# Reading side-chain swaps at an acidic protein surface

How does a small protein grip a surface where carboxylates sit beside hydrophobic side chains? Charged groups give up water at a cost, and nonpolar groups need a close fit. This is the problem posed by immunity protein 8 of a polymorphic toxin system from Actinomycetes, here paired with a 67-residue minibinder. Every structure and binding outcome below is computed, not measured.

Target: MINGGRAALKSLDLDPDPSTLPGDPSEFALIARMIVGPPDSPGEESFDVTVCSPEWLAKTCREVGGIYNARHHVVVRVEDFDVRKLRAWLAARVNEVEADTWSEIGERLGRVGYWEFEDYRT

Starting binder: MISLRDLARHFLRQFYRDARQRLRIHGYDFDPDDPPSDVIYAYFRLLPKEADRFLDRYERKIERFLQ

A model of the two together, with the target as the first chain:
């Protein structure tokens, strides 16, 4: 039995569904919600990543006045976007995290995605 | 000590953050000065499935807190 605080990606939800994107989007973005938990129990915590093209990021930065905080963004070229590759890449980021407590795991994964408990008690 | 009030306030902030982020991704942008209520109303009206999914998850968190 493993009680050492290893993280496992339980599910990944993409919104919008990539299949609904325009056939030739030079600018795209979606939210990938990772549900993470111990390998031997249900996932309980969410970490959100904004997956976007460089063009979407540049446009968004202009729209908000020239400075945009891209914390928890992952940039993918439109021509290289592949749901299976993205899922595997995110799972690897999760699987490499191991810590003594779940709180520590959450803080480390919060460097990858927006943790639902970020800033819970400041 | 964590209280139910603190947990509820935290998830209300997270709901508002989730609303703004998903609305932006779906092409609905709001000024920083727009009232939070306008954003939340738009979330339920324009992306009801995503709003409901958030609320379902929040409800489960509350239930687990009460056990």

Each mutant is made from the baseline, the best design so far, and compared with it. All swaps are in the binder.

## 1. Ile2Leu

Q: With Ile2Leu, is the modelled complex more or less stable?

A: About equally stable, so the baseline stays. This loop residue trades packing on target Tyr120 for packing on target Arg121, apparently an even exchange.

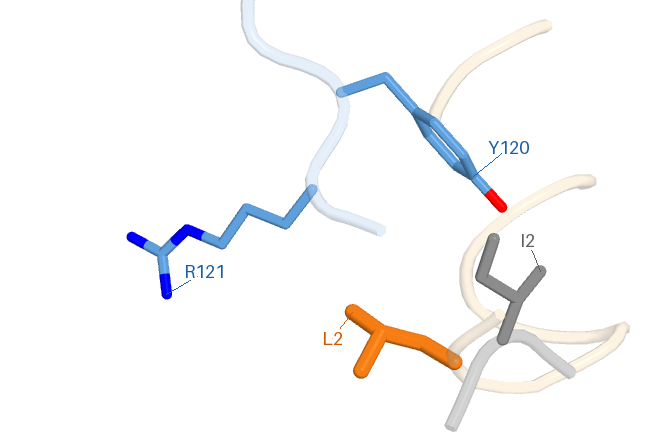
Ile2Leu beside target Tyr120 and Arg121, with the old side chain gray, the new one orange and target residues blue. Each close-up shows one of several predicted models, with close polar atoms joined by dashes; only those that persist from model to model count as bonds in the text.

## 2. Arg22Gln and Ile25Gly

Q: Are Arg22Gln and Ile25Gly together predicted to strengthen or weaken binding?

A: To weaken it, and the mutant cannot be placed reliably. In helix 1, Arg22 forms a salt bridge with target Asp15, while Ile25 rests on target Ala29, Leu30, Ile31 and Trp56. Losing either the charge or the hydrophobic bulk could be responsible.

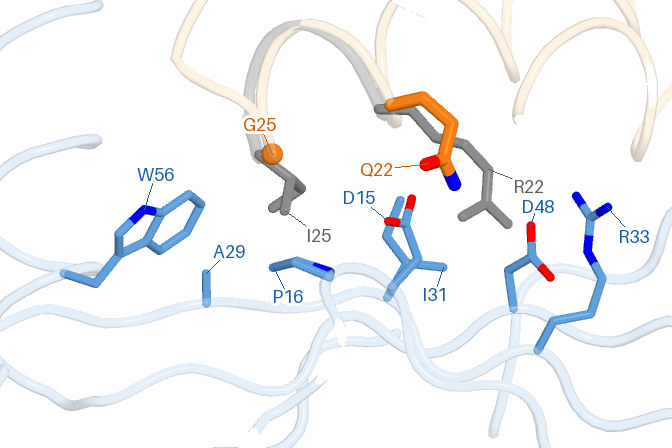
Arg22Gln and Ile25Gly overlaid on the baseline pose, near target Asp15, Ile31 and Trp56.

## 3. Arg17Tyr

Q: Does the Arg17Tyr mutant lose predicted affinity?

A: Yes, and its position on the target becomes uncertain. Arg17 in helix 1 lies against target Tyr114, where a rigid ring may fit less well than a flexible chain.

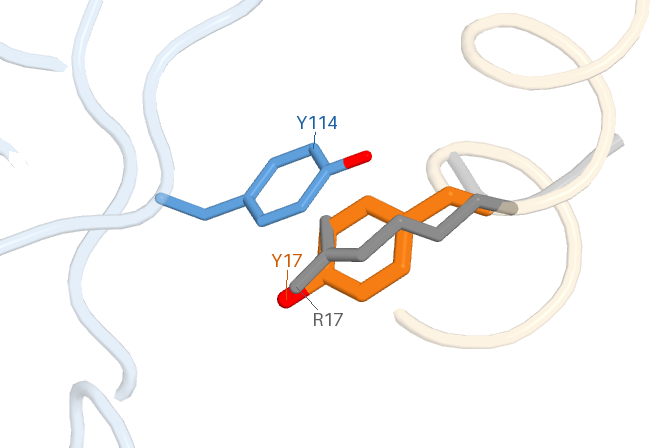
Arg17Tyr beside target Tyr114.

## 4. Arg13Gln and Phe54Leu

Q: What is the computed verdict on Arg13Gln with Phe54Leu?

A: Unfavorable: weaker predicted binding, with no dependable pose. Arg13 in helix 1 only grazes target Asp119 and Tyr120, and Phe54 in helix 3 just brushes target Arg33. Such light contacts do not explain the loss.

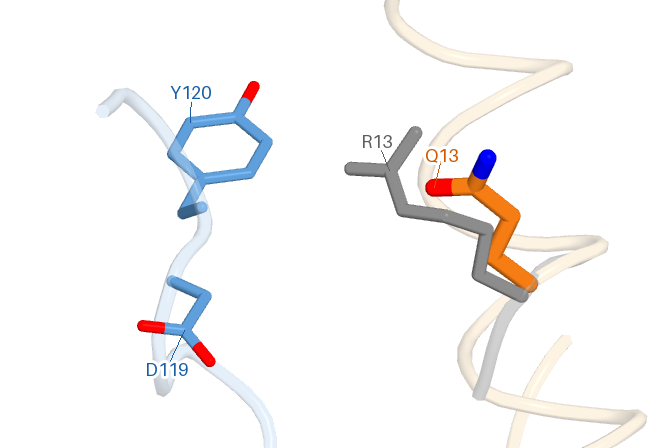
Arg13Gln overlaid on the baseline pose, near target Asp119 and Tyr120.

## 5. His26Arg

Q: Does His26Arg bring stronger predicted binding than the baseline?

A: Yes, and it becomes the baseline. His26 in helix 1 hydrogen-bonds to target Asp15 and packs against it and Pro16; arginine makes a salt bridge to Asp15 instead. A full positive charge probably suits that carboxylate better, even though binder Ile25 loses touch with target Trp56.

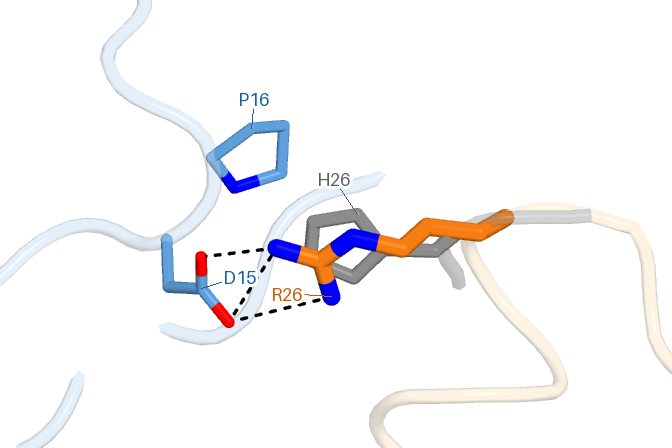
His26Arg beside target Asp15 and Pro16.

## 6. Ile2Arg

Q: Is predicted binding diminished in the Ile2Arg mutant?

A: No, it is enhanced, and Arg2 joins the baseline. Both side chains pack on target Tyr120, so the contacts leave the gain unexplained. Added positive charge near an acidic surface may help.

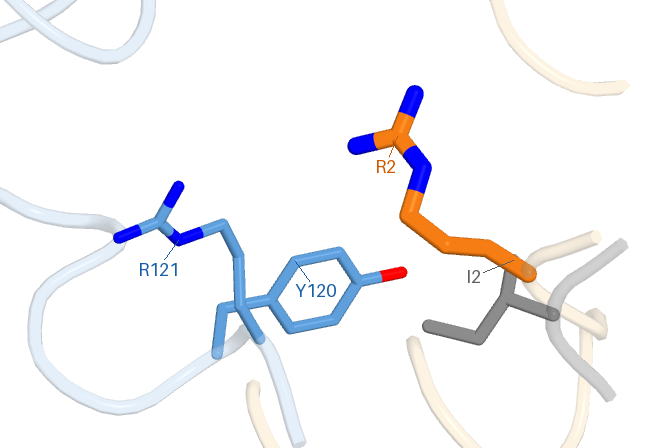
Ile2Arg beside target Tyr120 and Arg121.

## 7. Leu7Ile and Ile25Glu

Q: With Leu7Ile and Ile25Glu, is the modelled complex more or less stable?

A: Much less stable, with no trustworthy pose. In helix 1, Leu7 leans on target Tyr120, and Ile25 covers target Ala29, Leu30 and Ile31. A carboxylate on that nonpolar patch is probably costly, though the reshaped residue 7 may contribute.

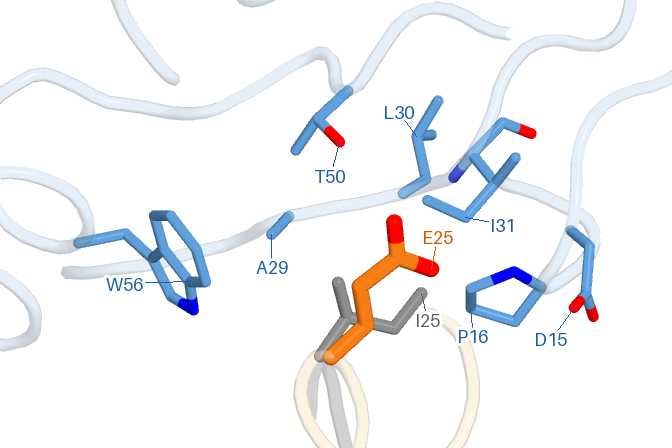
Ile25Glu overlaid on the baseline pose, near target Ala29, Leu30 and Ile31.

## 8. Ile25Val and Glu50Leu

Q: Are Ile25Val and Glu50Leu together predicted to strengthen or weaken binding?

A: To weaken it greatly. Val25 touches the same patch as isoleucine, with less bulk. In helix 3, Leu50 removes a like charge near target Asp15 but also loses the packing there, and binder Arg57 loses its salt bridge to target Glu44. The swaps' separate effects are unknown.

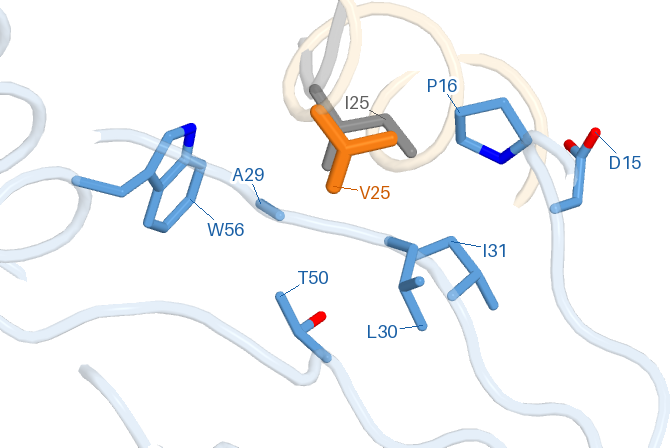
Ile25Val beside target Ala29, Leu30 and Ile31.

## 9. Arg57Ser

Q: Does the Arg57Ser mutant lose predicted affinity?

A: Yes. From helix 3, Arg57 pairs with target Glu44 and Glu116, whereas serine makes no lasting contact. It is probably too short to reach this part of the target.

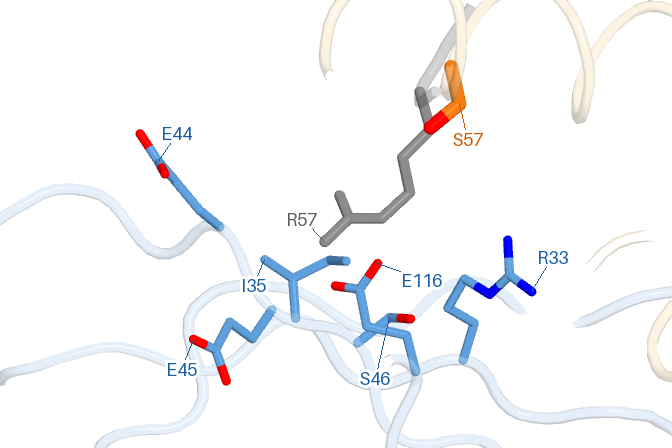
Arg57Ser beside target Glu44 and Glu116.

## 10. Arg17Ile and Asp18Glu

Q: What is the computed verdict on Arg17Ile with Asp18Glu?

A: Very unfavorable: much weaker predicted binding. Ile17 still packs on target Tyr114, and its helix 1 neighbor Glu18 keeps the salt bridge to target Arg33. Binder Arg53 loses its pairing with target Asp13, but other contacts form, so the size of the drop is unexplained.

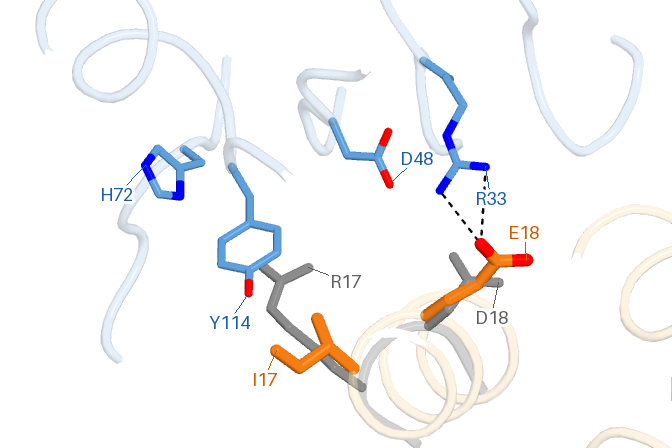
Arg17Ile and Asp18Glu beside target Tyr114, Arg33 and Asp48.

## 11. Arg26Glu and Glu50Arg

Q: Do Arg26Glu and Glu50Arg bring stronger predicted binding than the baseline?

A: No, it weakens sharply. Glu26 gives up the salt bridge to target Asp15 and only skims target Pro16. Arg50 now pairs with Asp15, yet does not compensate, suggesting that it matters which position supplies the charge.

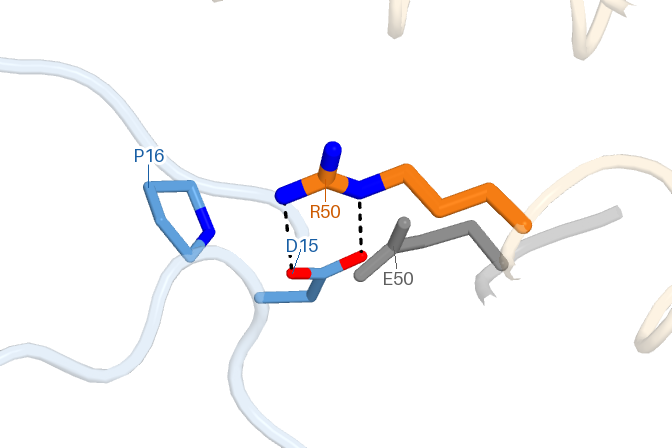
Glu50Arg beside target Asp15 and Pro16.

## 12. Gln14Ala

Q: Is predicted binding diminished in the Gln14Ala mutant?

A: Yes, severely. Gln14 in helix 1 both hydrogen-bonds to and packs on target Tyr114. Alanine does neither and scarcely reaches target Glu116. This lone swap suggests that the glutamine is an anchor.

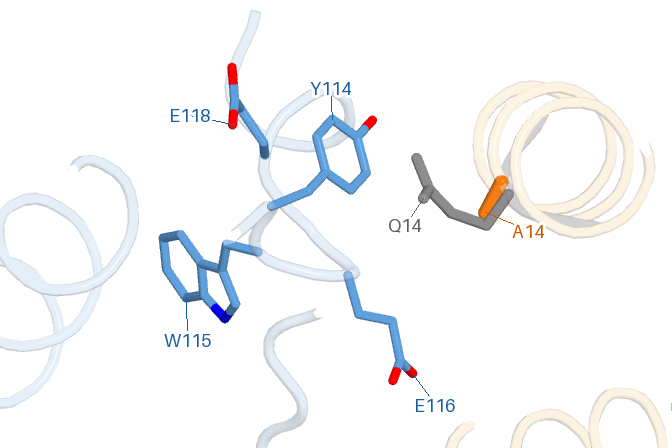
Gln14Ala beside target Tyr114 and Glu116.

## 13. Leu7Val

Q: With Leu7Val, is the modelled complex more or less stable?

A: Less stable. Leucine packs on target Tyr120, which valine hardly touches. Like the isoleucine tried earlier, valine branches close to the backbone, which may suit both this contact and the helix less well.

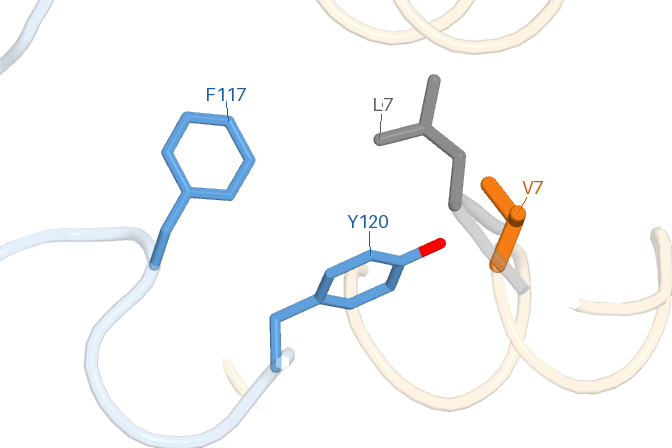
Leu7Val beside target Phe117 and Tyr120.

## 14. Arg22Asp and Arg57Gly

Q: Are Arg22Asp and Arg57Gly together predicted to strengthen or weaken binding?

A: To weaken it greatly, leaving no credible pose. Asp22 puts a negative charge where arginine paired with target Asp15, and Gly57 has no side chain to reach target Glu44 or Glu116. Both plausibly hurt.

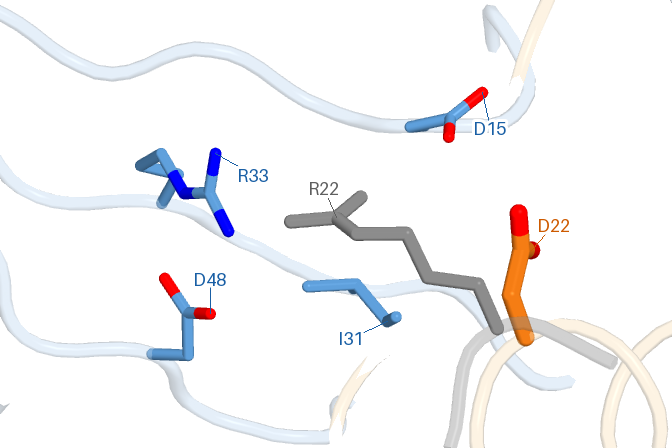
Arg22Asp beside target Asp15, Ile31, Arg33 and Asp48.

## 15. Arg17His and Arg26His

Q: Does the mutant with Arg17His and Arg26His lose predicted affinity?

A: Yes. His17 still packs on target Tyr114, while His26 returns to hydrogen bonding with target Asp15 in place of a salt bridge. Undoing the earlier gain at 26 could suffice, so the effect of His17 is unclear.

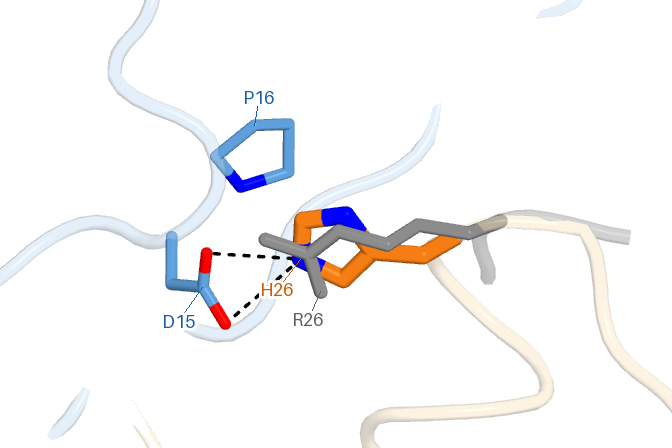
Arg26His beside target Asp15 and Pro16.

## 16. Phe11Tyr and Arg57Tyr

Q: What is the computed verdict on Phe11Tyr with Arg57Tyr?

A: Favorable: stronger predicted binding, and both swaps enter the baseline. In helix 1, Phe11 has no stable target contact, but Tyr11 hydrogen-bonds to target Glu116. Tyr57 exchanges arginine's salt bridges for packing on target Ile35, Glu44 and Glu116, plus hydrogen bonds to Glu116 and the Ser46 backbone. Binder Leu7 shifts from target Tyr120 to Phe117. Rings tipped with hydroxyls seem to suit this mixed surface, though neither swap is tested alone.

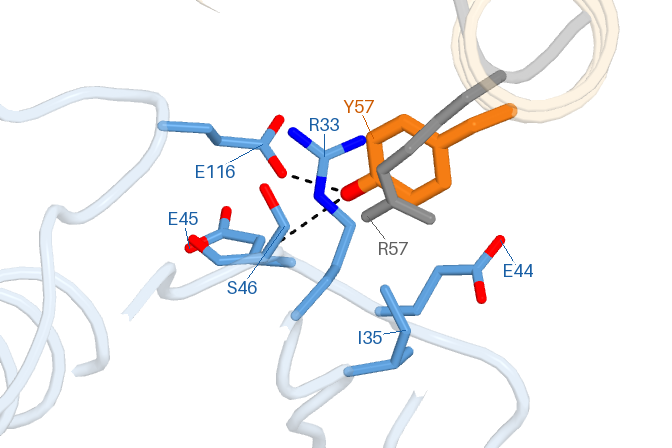
Arg57Tyr beside target Ile35, Glu44, Ser46 and Glu116.

## 17. Arg2Glu and Arg64Val

Q: Do Arg2Glu and Arg64Val bring stronger predicted binding than the baseline?

A: No, it is far weaker, and the pose is uncertain. Arg2 rests on target Phe117 and Tyr120, and Arg64 in helix 3 on target Pro42. Both swaps make the binder more negative, which this acidic site may resist.

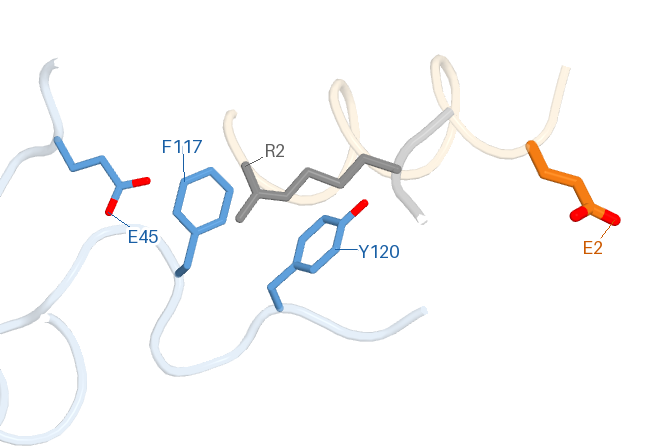
Arg2Glu overlaid on the baseline pose, near target Glu45, Phe117 and Tyr120.

## 18. Arg5Pro and Gln21Arg

Q: Is predicted binding diminished in the mutant with Arg5Pro and Gln21Arg?

A: No, it is enhanced, and both swaps are kept. In helix 1, position 5 makes no persistent target contact either way, and position 21 still only brushes target Ile31 and Thr50. Elsewhere, binder Arg22 gains a salt bridge to target Asp48, and binder Phe54 settles onto target Asp13 and Asp15. The benefit may be indirect and cannot be assigned to either swap.

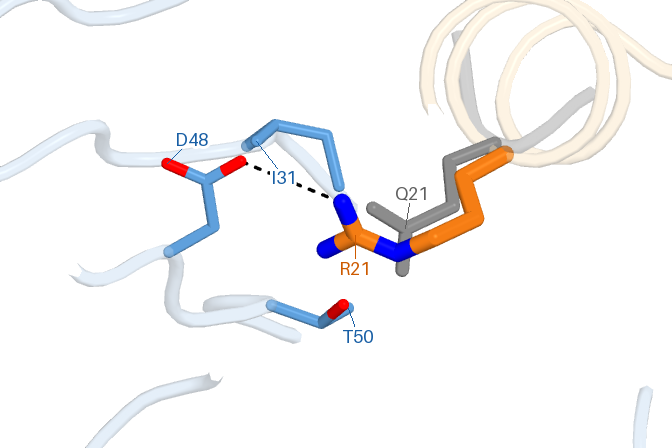
Gln21Arg beside target Ile31, Asp48 and Thr50.

## What this target wants

The best design carries Ile2Arg, Arg5Pro, Phe11Tyr, Gln21Arg, His26Arg and Arg57Tyr. It has a confidently modelled interface and is predicted to bind far better than the starting binder.

Final binder: MRSLPDLARHYLRQFYRDARRRLRIRGYDFDPDDPPSDVIYAYFRLLPKEADRFLDYYERKIERFLQ

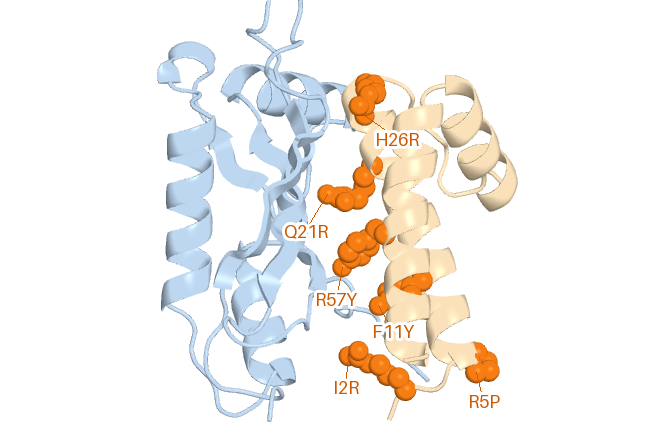
The final complex, with the target pale blue, the binder pale orange and side chains that differ from the start as orange spheres.

The predictions favor positive charge facing the target's carboxylates. In the final model, binder Arg26 and Arg22 meet target Asp15, and binder Arg2, Arg53 and Lys61 meet target Glu45, Asp13 and Glu116, respectively. Binder Asp18 supplies the opposite charge for target Arg33.

They also favor close packing, with binder Leu7 and His10 against target Phe117, and binder Ile25 on target Ala29, Leu30 and Ile31. Target Tyr114 is best served by binder Gln14, with Arg17 alongside. Tyrosines at binder positions 11 and 57, tested as a pair, offer both packing and hydrogen bonds around target Glu116.

The predictions argue against shortening binder residues 7, 14 or 57, and against tyrosine at 17. Acids at 2, 22, 25 or 26 also look unwise, although that evidence comes only from paired swaps.